Side-chain replacements in an antibody Fv directed at a HicB-like antitoxin

A helical leucine sits at the centre of the target site, surrounded by hydrophobic side chains from both antibody chains. The target is a HicB-like antitoxin domain-containing protein from Candidatus Vogelbacteria.

Target sequence: MKLKQKIYNYTAIFEPDMERGGYVVKVPALPGCVTQGDNLDDAQMNAREAIELYVEYMKDAKKQIPIEHRGRVIIDIPVAV

Starting Fv: VH: QVQLVQSGAEVKKPGSSVKVSCKASGGTLNTFVLSWVRQAPGQGLEWMGWIIPFLDRINYAQKFQGRVIITADESSNTAYMELNSLKSEDTAVYYCAKITRDYSPNSTERSAPYIDIWGQGTMVTVSS VL: DIVLTQTPLSLPVSLGDQASISCRSSQSLDDDDYDSNIHWYLQKPGQSPKLLIYKVSNRASGVPDRFSGSGSGTDFTLKISRVEAEDLGVYFCSQVSLKFITTFGAGTKLELK

The predicted pose of the binder on its target:
Amino acid sequence: MKLKQKIYNYTAIFEPDMERGGYVVKVPALPGCVTQGDNLDDAQMNAREAIELYVEYMKDAKKQIPIEHRGRVIIDIPVAV
Amino acid sequence: QVQLVQSGAEVKKPGSSVKVSCKASGGTLNTFVLSWVRQAPGQGLEWMGWIIPFLDRINYAQKFQGRVIITADESSNTAYMELNSLKSEDTAVYYCAKITRDYSPNSTERSAPYIDIWGQGTMVTVSS
Amino acid sequence: DIVLTQTPLSLPVSLGDQASISCRSSQSLDDDDYDSNIHWYLQKPGQSPKLLIYKVSNRASGVPDRFSGSGSGTDFTLKISRVEAEDLGVYFCSQVSLKFITTFGAGTKLELK
Repeated sequence: MKLKQKIYNYTAIFEPDMERGGYVVKVPALPGCVTQGDNLDDAQMNAREAIELYVEYMKDAKKQIPIEHRGRVIIDIPVAV
Repeated sequence: QVQLVQSGAEVKKPGSSVKVSCKASGGTLNTFVLSWVRQAPGQGLEWMGWIIPFLDRINYAQKFQGRVIITADESSNTAYMELNSLKSEDTAVYYCAKITRDYSPNSTERSAPYIDIWGQGTMVTVSS
Repeated sequence: DIVLTQTPLSLPVSLGDQASISCRSSQSLDDDDYDSNIHWYLQKPGQSPKLLIYKVSNRASGVPDRFSGSGSGTDFTLKISRVEAEDLGVYFCSQVSLKFITTFGAGTKLELK
């Protein structure tokens, strides 16, 4: 049965696009995987599509699929200048 | 939502070349599977090739190998299809089209791809 | 290479009729080594094709429920329960392989008698 696939999880960072509206999405574990969408739902769907293409290509080319490292931390560091 | 807008109609002489553009909005063309399909007047649809720009992958249908060049420009969010050595039988409407997969929030199963979004088409007429 | 054979190529109807269009693939699409499905498009005069049905039986957004798709293996069918004037045009079946190679049927022209 060909219905089961391995699940890969990647962090996607959504940044508001202040000039055009919507979001730009970056995927740190997948270099060059940058997408956009007119709203959050579209941006998420477009990002999933791009990630799937990236990972499928790596599998098909028999390359090591990038693995997201655990323990990523997001910290605000205030500075006064 | 993704939209594809193509360049305008062209009239060409046999032996010349044509370059059709396809500009995307609502998405990043660099990460699409972007396909080119043509339709001669009164005829069916004929696949020409595809590009996946960010992976540097291109595939041409055998019939067009050596005559077609598919490219993409990330900075303008635009893809191009160039067809060389034009003949009268190359008279057709040329479409760019985005291939996608069905998204299911409750399924981990990858589903078959399909064309979801078509450009409006570009009529190319080859006549002497 | 997959070949898709549509029948009929021309389908004259009266408004209100039921219509049925067949698409046969040269190879089984649900084989273990093959992962593809039939999709259906309507092309109205002067327009680009529009997605009607994807993955055999799923209606695209905004497609009325009078359209239905079915089939498996090599044999697939599009049905229209009651034809309306806006349904006239050319219907194409299509498949896209996992390597994104795309095949189309020759088309079925749905037209008034």

All structures and binding changes are computed predictions, not laboratory measurements. Numbering runs sequentially along each chain, and binder residues are labelled heavy or light.

Initially, heavy V33, I52, F54 and L55 and light F100 enclose that leucine, target L53. Nearby, heavy K98 forms a salt bridge with target E49, and heavy R101 and R110 pair with target E56. Each variant is made from and compared with the current lead, at first the starting Fv.

Heavy G27E, in CDR-H1, is predicted to diminish binding sharply. The glycine makes a backbone hydrogen bond to target Q36, whereas the variant cannot be placed reliably. One possible cause is repulsion between the new carboxylate and target D42 and E49.

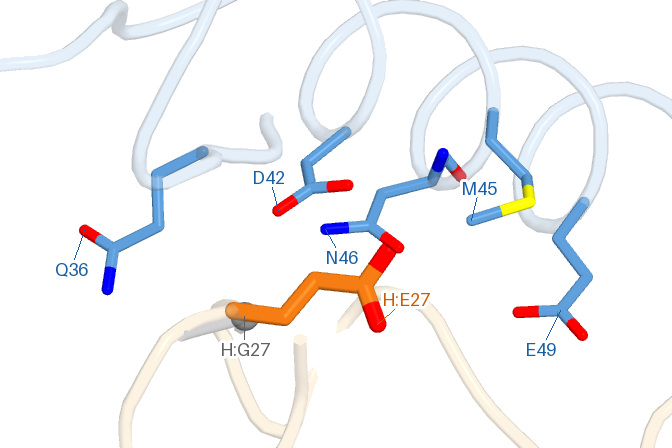
Heavy G27E is laid onto the earlier pose near target Q36, D42, N46 and E49, with the old side chain gray, the new one orange and target residues blue. These views use one predicted model apiece and draw its polar contacts as dashes; a bond that most other predictions lack is treated as absent in the text.

Heavy F54V, L55V and R110N together give a large predicted loss. In CDR-H2, heavy F54 and L55 cover target C33, A50, L53, Y54 and Y57, while heavy R110 in CDR-H3 pairs with target E56. No dependable complex emerges. The valines probably fall short of the hydrophobic patch, and asparagine cannot keep the salt bridge.

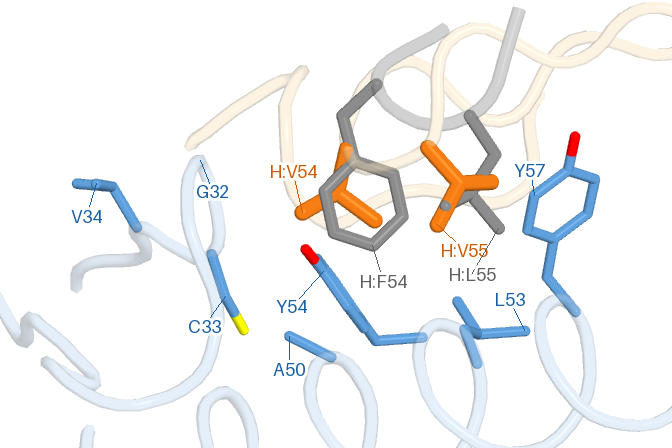
Heavy F54V and L55V are shown with target C33, A50, L53, Y54 and Y57.

With heavy T31R, predicted affinity is much lower. The CDR-H1 threonine rests against target T35 and A50. The variant's binding geometry is uncertain, but a long, charged arginine may not fit this close approach.

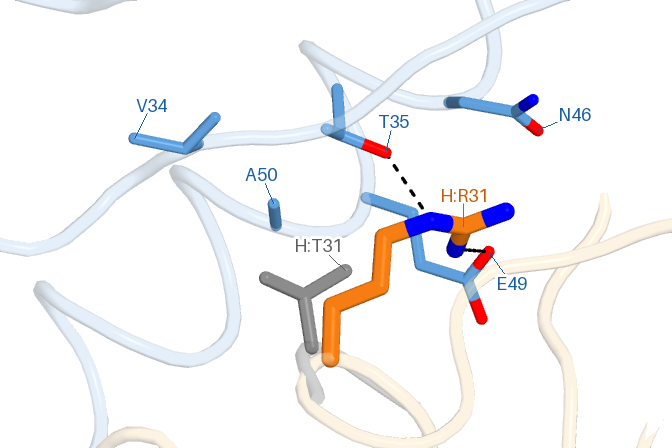
Heavy T31R appears beside target V34, T35, N46, E49 and A50.

Combining heavy G26Y and S107W with light D32G weakens predicted binding. Heavy G26 grazes target Q36, G37, D38 and N46, light D32 grazes target K2, and heavy S107 has no lasting contact. The aromatic rings may crowd the interface edge, although there is no trustworthy structure to confirm this.

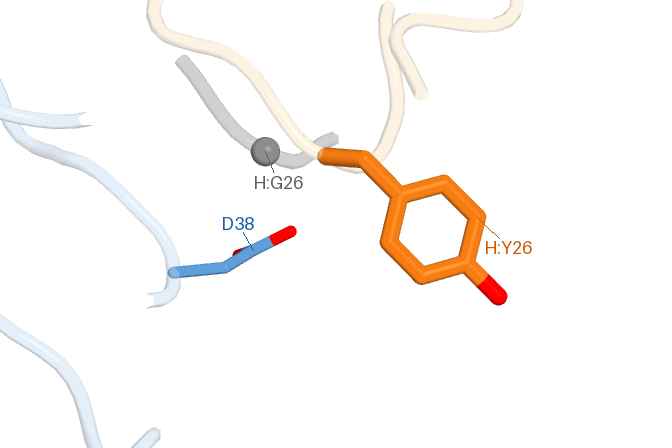
Heavy G26Y is shown near target D38.

Heavy V33M, F54I and K98N greatly diminish predicted binding. Heavy V33 and F54 both lie against target L53, and heavy K98 pairs with target E49. The variant has no reliable placement. Reshaping the hydrophobic cluster and removing a complementary charge could each contribute.

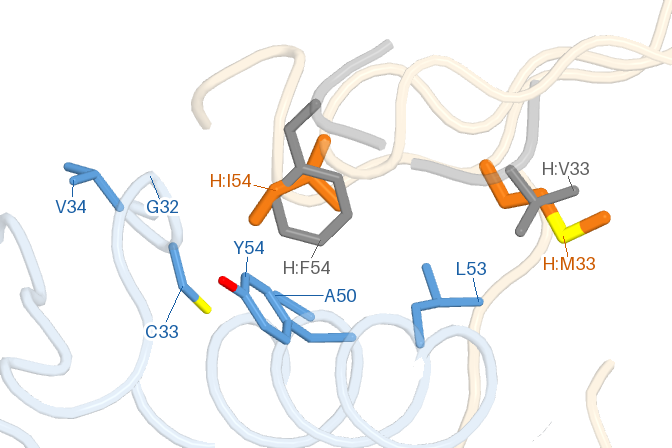
Heavy F54I and V33M are laid onto the earlier pose beside target C33, A50, L53 and Y54.

Heavy S107D with light D35P and S97N leaves predicted binding about the same. Light D35, in CDR-L1, gives up a marginal contact with target K2, and the other positions have no stable partner before or after, which may explain their tolerance. The starting Fv remains the current lead.

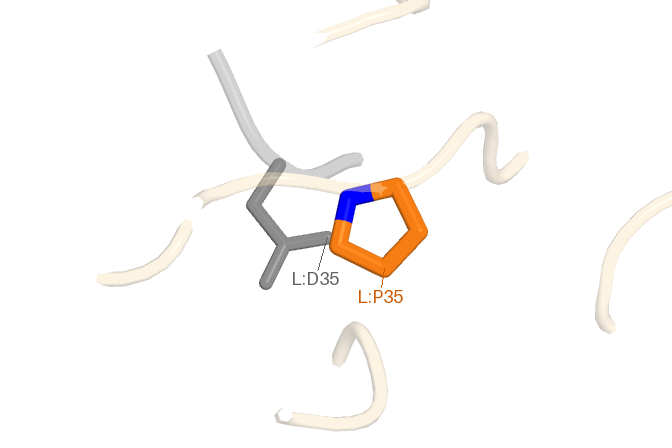
Light D35P is shown with the old binder laid onto the new pose and no target residue close enough to draw.

Heavy R57Y, T100S and D116S are predicted to boost binding, and this variant becomes the current lead. The new CDR-H2 tyrosine lies against target Y57, as the arginine did, and may suit that aromatic neighbour better. Heavy S100 loses the threonine's hydrogen bond to target E49, and heavy position 116 stays out of contact. Elsewhere, heavy R101 gains a salt bridge to target E52 and heavy Y103 meets target E49, while CDR-H1 loses hydrogen bonds to target Q36. No single replacement can be credited.

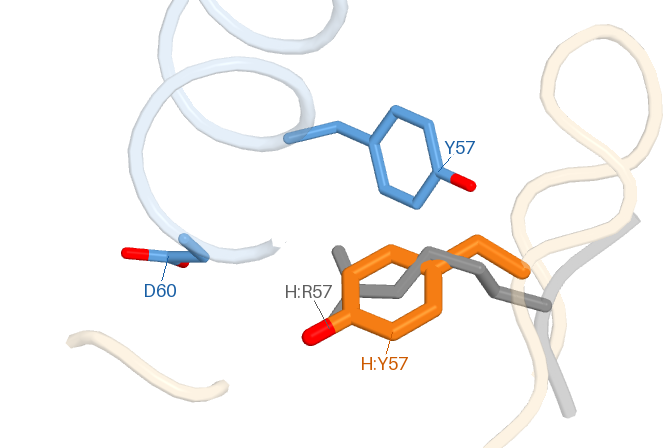
Heavy R57Y appears with target Y57 and D60.

Heavy I52L, S104M and S107T produce a predicted loss. Heavy L52 still meets target L53 and heavy T107 keeps a backbone hydrogen bond to target R48, but heavy M104 loses the serine's backbone bond to that arginine. Heavy L55 also leaves target L53, and heavy Y103 trades target E52 for M45, suggesting that the replacements unsettle neighbouring contacts.

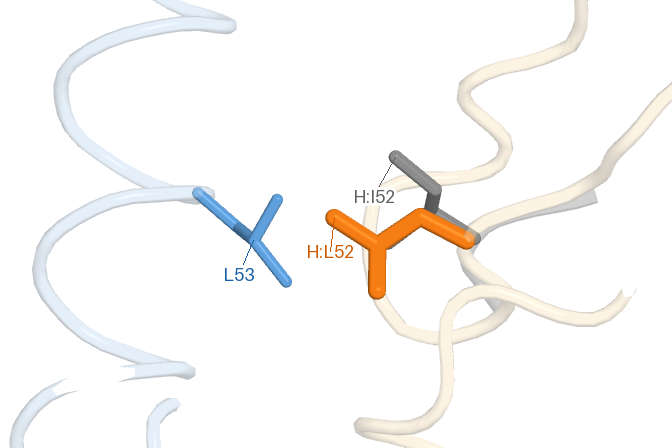
Heavy I52L is shown against target L53.

Predicted affinity is lower with heavy T31V, L55V and I99T. Heavy V31 retains contact with target A50, and heavy position 99 still only skims target E49. Heavy V55 keeps target Y54 and Y57 but no longer reaches target L53. That shorter reach may matter, even though heavy F54 now contacts target L53.

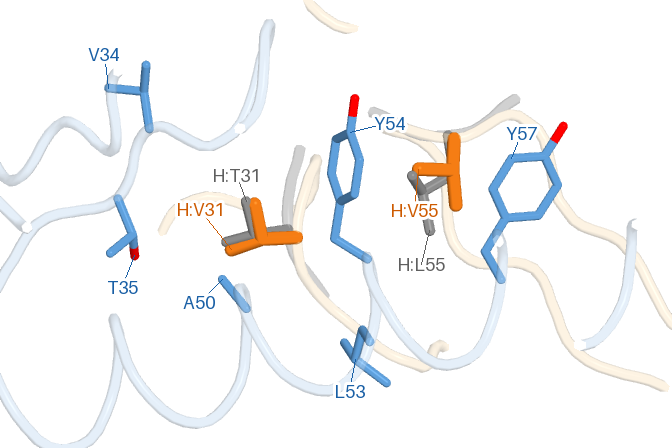
Heavy T31V and L55V appear with target T35, A50, L53, Y54 and Y57.

Heavy I52F, Y103W and T108S make predicted binding far weaker. In the current lead, heavy I52 touches target L53, heavy T108 touches target I7, and heavy Y103 lies along target R48, E49 and E52, hydrogen bonding to the last. The new arrangement is uncertain. Larger rings may fit poorly, and tryptophan lacks the tyrosine hydroxyl.

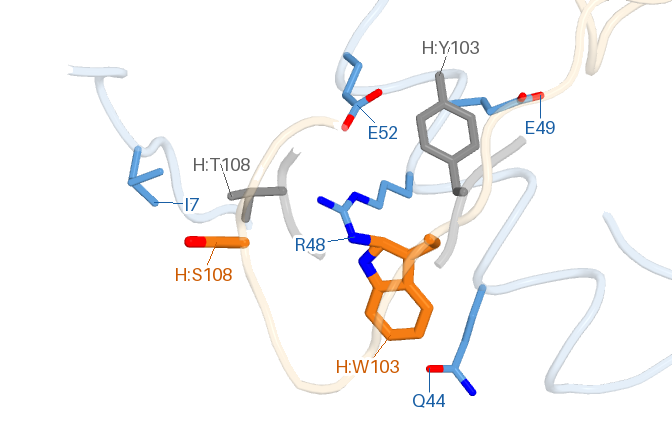
Heavy Y103W and T108S are shown with target I7, R48, E49 and E52.

Heavy S100T and N106G with light S36N leave predicted affinity essentially unchanged and are not retained. The restored threonine, like the serine, only brushes target E49, and the other positions make no persistent contact. This suggests that heavy T100S is not the main source of the earlier gain.

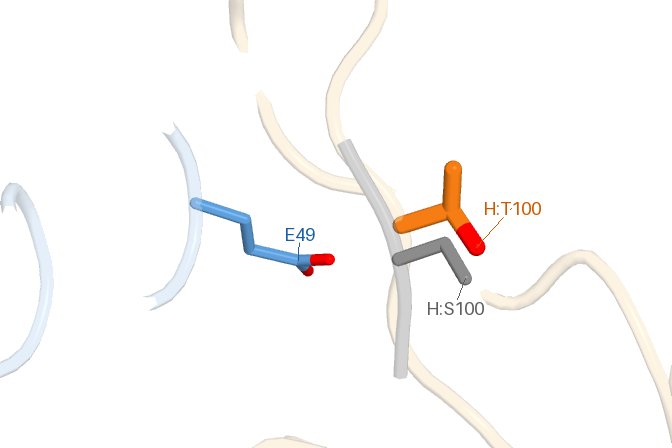
Heavy S100T appears beside target E49.

Heavy G27N and R110K with light K99N make little difference to predicted binding, so the current lead stands. Heavy N27 hydrogen bonds to the backbone of target Q36, showing that a neutral side chain can fit here in the model. Heavy K110 preserves the salt bridge to target E56, while light N99 loses the one to target D60. These effects may offset each other.

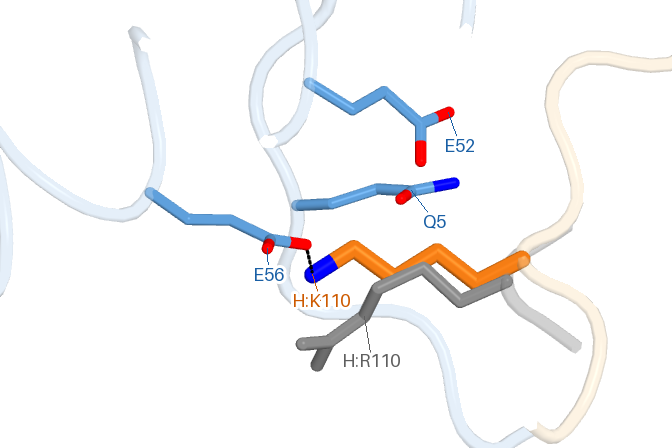
Heavy R110K is shown with target Q5, E52 and E56.

Heavy F32S alone yields a predicted gain and is carried forward. Neither side chain at this CDR-H1 position steadily touches the target, so direct contacts do not explain the result. Removing the ring may let the loops settle differently: heavy T31 gains contact with target T35, heavy F54 shifts from target G32 to A50, and heavy Y57 rests against target D60.

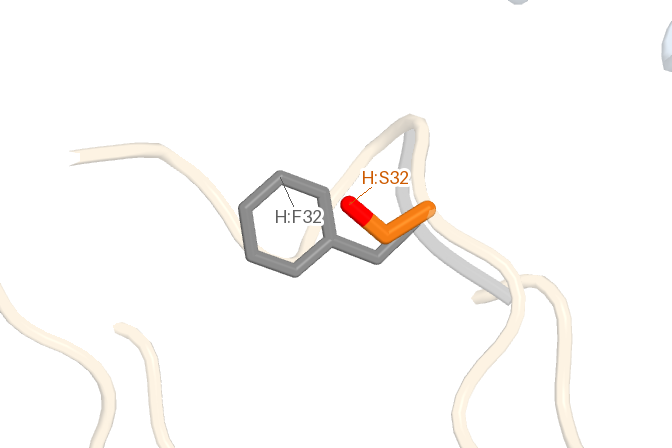
Heavy F32S is shown with no target residue close enough to draw.

Light I38L has no appreciable effect on predicted binding and is not kept. Neither isomer engages the target from this CDR-L1 position, consistent with a conservative change outside the interface.

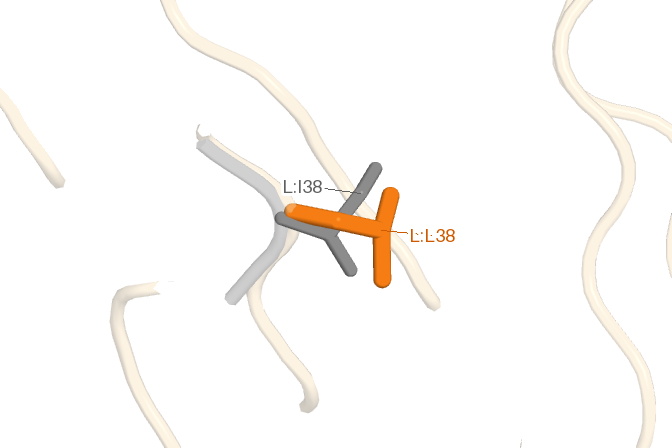
Light I38L appears with no target residue within drawing range.

Heavy L55R, Y57N and Y103L cause a steep predicted loss. Heavy L55 ordinarily covers target L53, Y54 and Y57, while heavy Y57 and Y103 hydrogen bond to target D60 and E52, respectively. The variant cannot be positioned with confidence. A charge in the hydrophobic patch and the removal of both phenolic rings are all plausible causes.

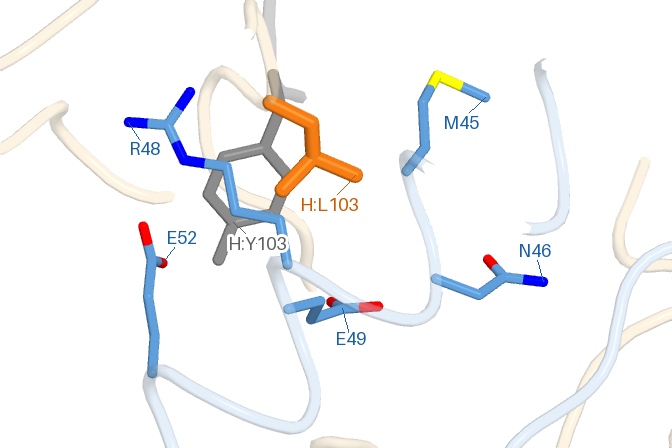
Heavy Y103L is shown with target M45, N46, R48, E49 and E52.

With light D30E, predicted affinity stays about level, and the current lead is unchanged. This CDR-L1 replacement preserves the charge, and neither residue has a stable target partner.

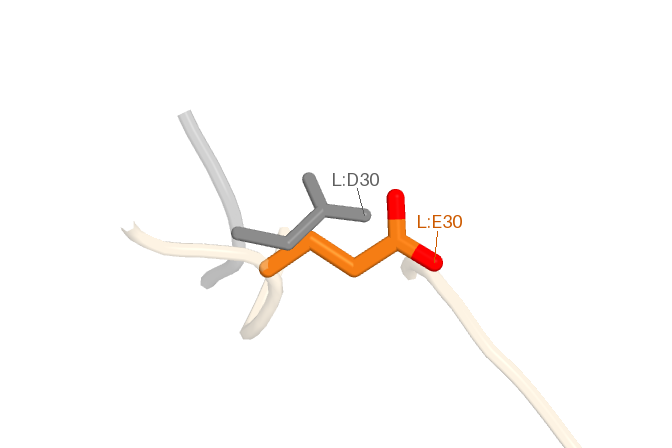
Light D30E is shown without target residues, as none lies close enough.

Heavy T28H and L29F with light L98E strengthen predicted binding and enter the current lead. Where the threonine only skims target T35 and Q36, heavy H28 rests on target N46 and hydrogen bonds to target N46 and E49. The other replaced positions remain out of contact. Backbone hydrogen bonds form from heavy G27 to target Q36 and from heavy T108 to target R48, while heavy R101 loses its salt bridge to target E52. Histidine's longer reach and polar ring offer a plausible explanation, but its effect is not isolated.

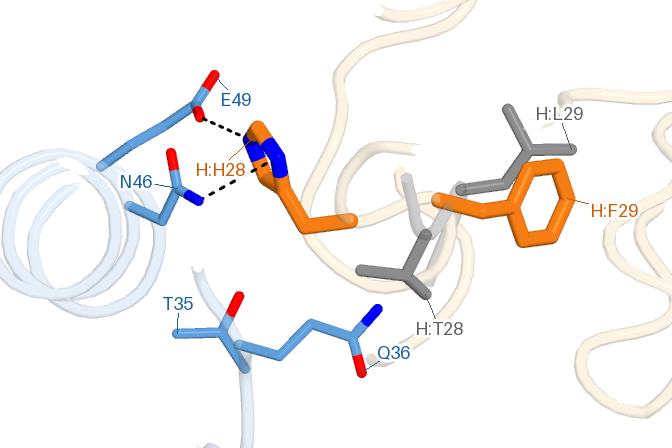
Heavy T28H and L29F appear with target T35, Q36, N46 and E49.

Heavy F54K and Y103W with light D33Q are predicted to diminish binding severely. Heavy F54 sits against target C33, A50 and Y54, heavy Y103 spans target M45, R48, E49 and E52, and light D33 just brushes target L3. No reliable complex is available to inspect. Lysine probably suits the nonpolar patch poorly, and tryptophan again accompanies a loss, though never as a lone replacement.

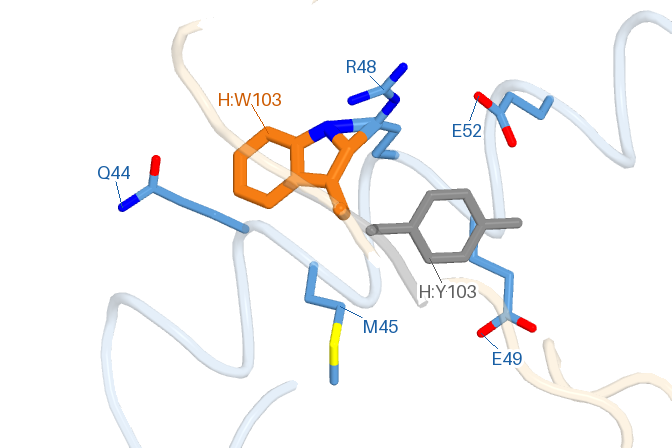
Heavy Y103W is shown with target Q44, M45, R48, E49 and E52.

The best design overall carries heavy T28H, L29F, F32S, R57Y, T100S and D116S with light L98E. Its predicted binding is far stronger than that of the starting Fv, and its interface is modelled with confidence.

Final Fv: VH: QVQLVQSGAEVKKPGSSVKVSCKASGGHFNTSVLSWVRQAPGQGLEWMGWIIPFLDYINYAQKFQGRVIITADESSNTAYMELNSLKSEDTAVYYCAKISRDYSPNSTERSAPYISIWGQGTMVTVSS VL: DIVLTQTPLSLPVSLGDQASISCRSSQSLDDDDYDSNIHWYLQKPGQSPKLLIYKVSNRASGVPDRFSGSGSGTDFTLKISRVEAEDLGVYFCSQVSEKFITTFGAGTKLELK

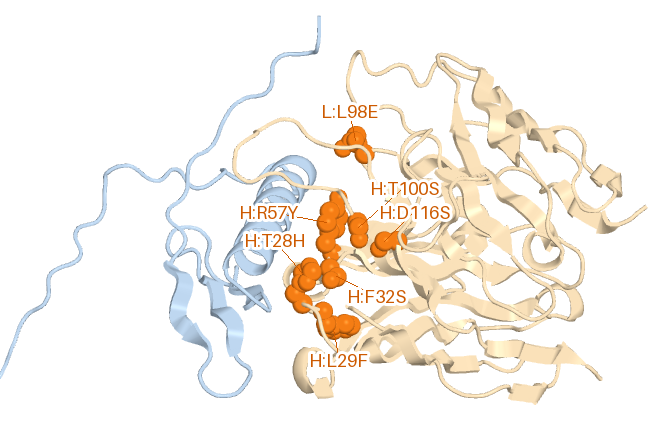
The whole final complex shows the target in pale blue, the binder in pale orange and side chains that differ from the start as orange spheres.

The predictions favor a hydrophobic centre, with heavy V33, I52 and L55 and light F100 around target L53, and heavy F54 against target C33, A50 and Y54. Around it they favor rings that also hydrogen bond: heavy Y103 at target E52, heavy Y57 at target D60, and heavy H28 at target N46 and E49. A compact heavy T31 suits target T35 and A50, and either arginine or lysine at heavy position 110 pairs with target E56. The preferred CDR-H3 shape offers its backbone to target R48, and serine is favored over phenylalanine at heavy position 32, apparently indirectly.

The predictions most directly disfavor glutamate at heavy position 27 and arginine at heavy position 31. Combined replacements also argue against shortening or charging heavy F54 and L55, or exchanging heavy Y103 for leucine or tryptophan. Conservative light-chain replacements away from the target are expected to change little.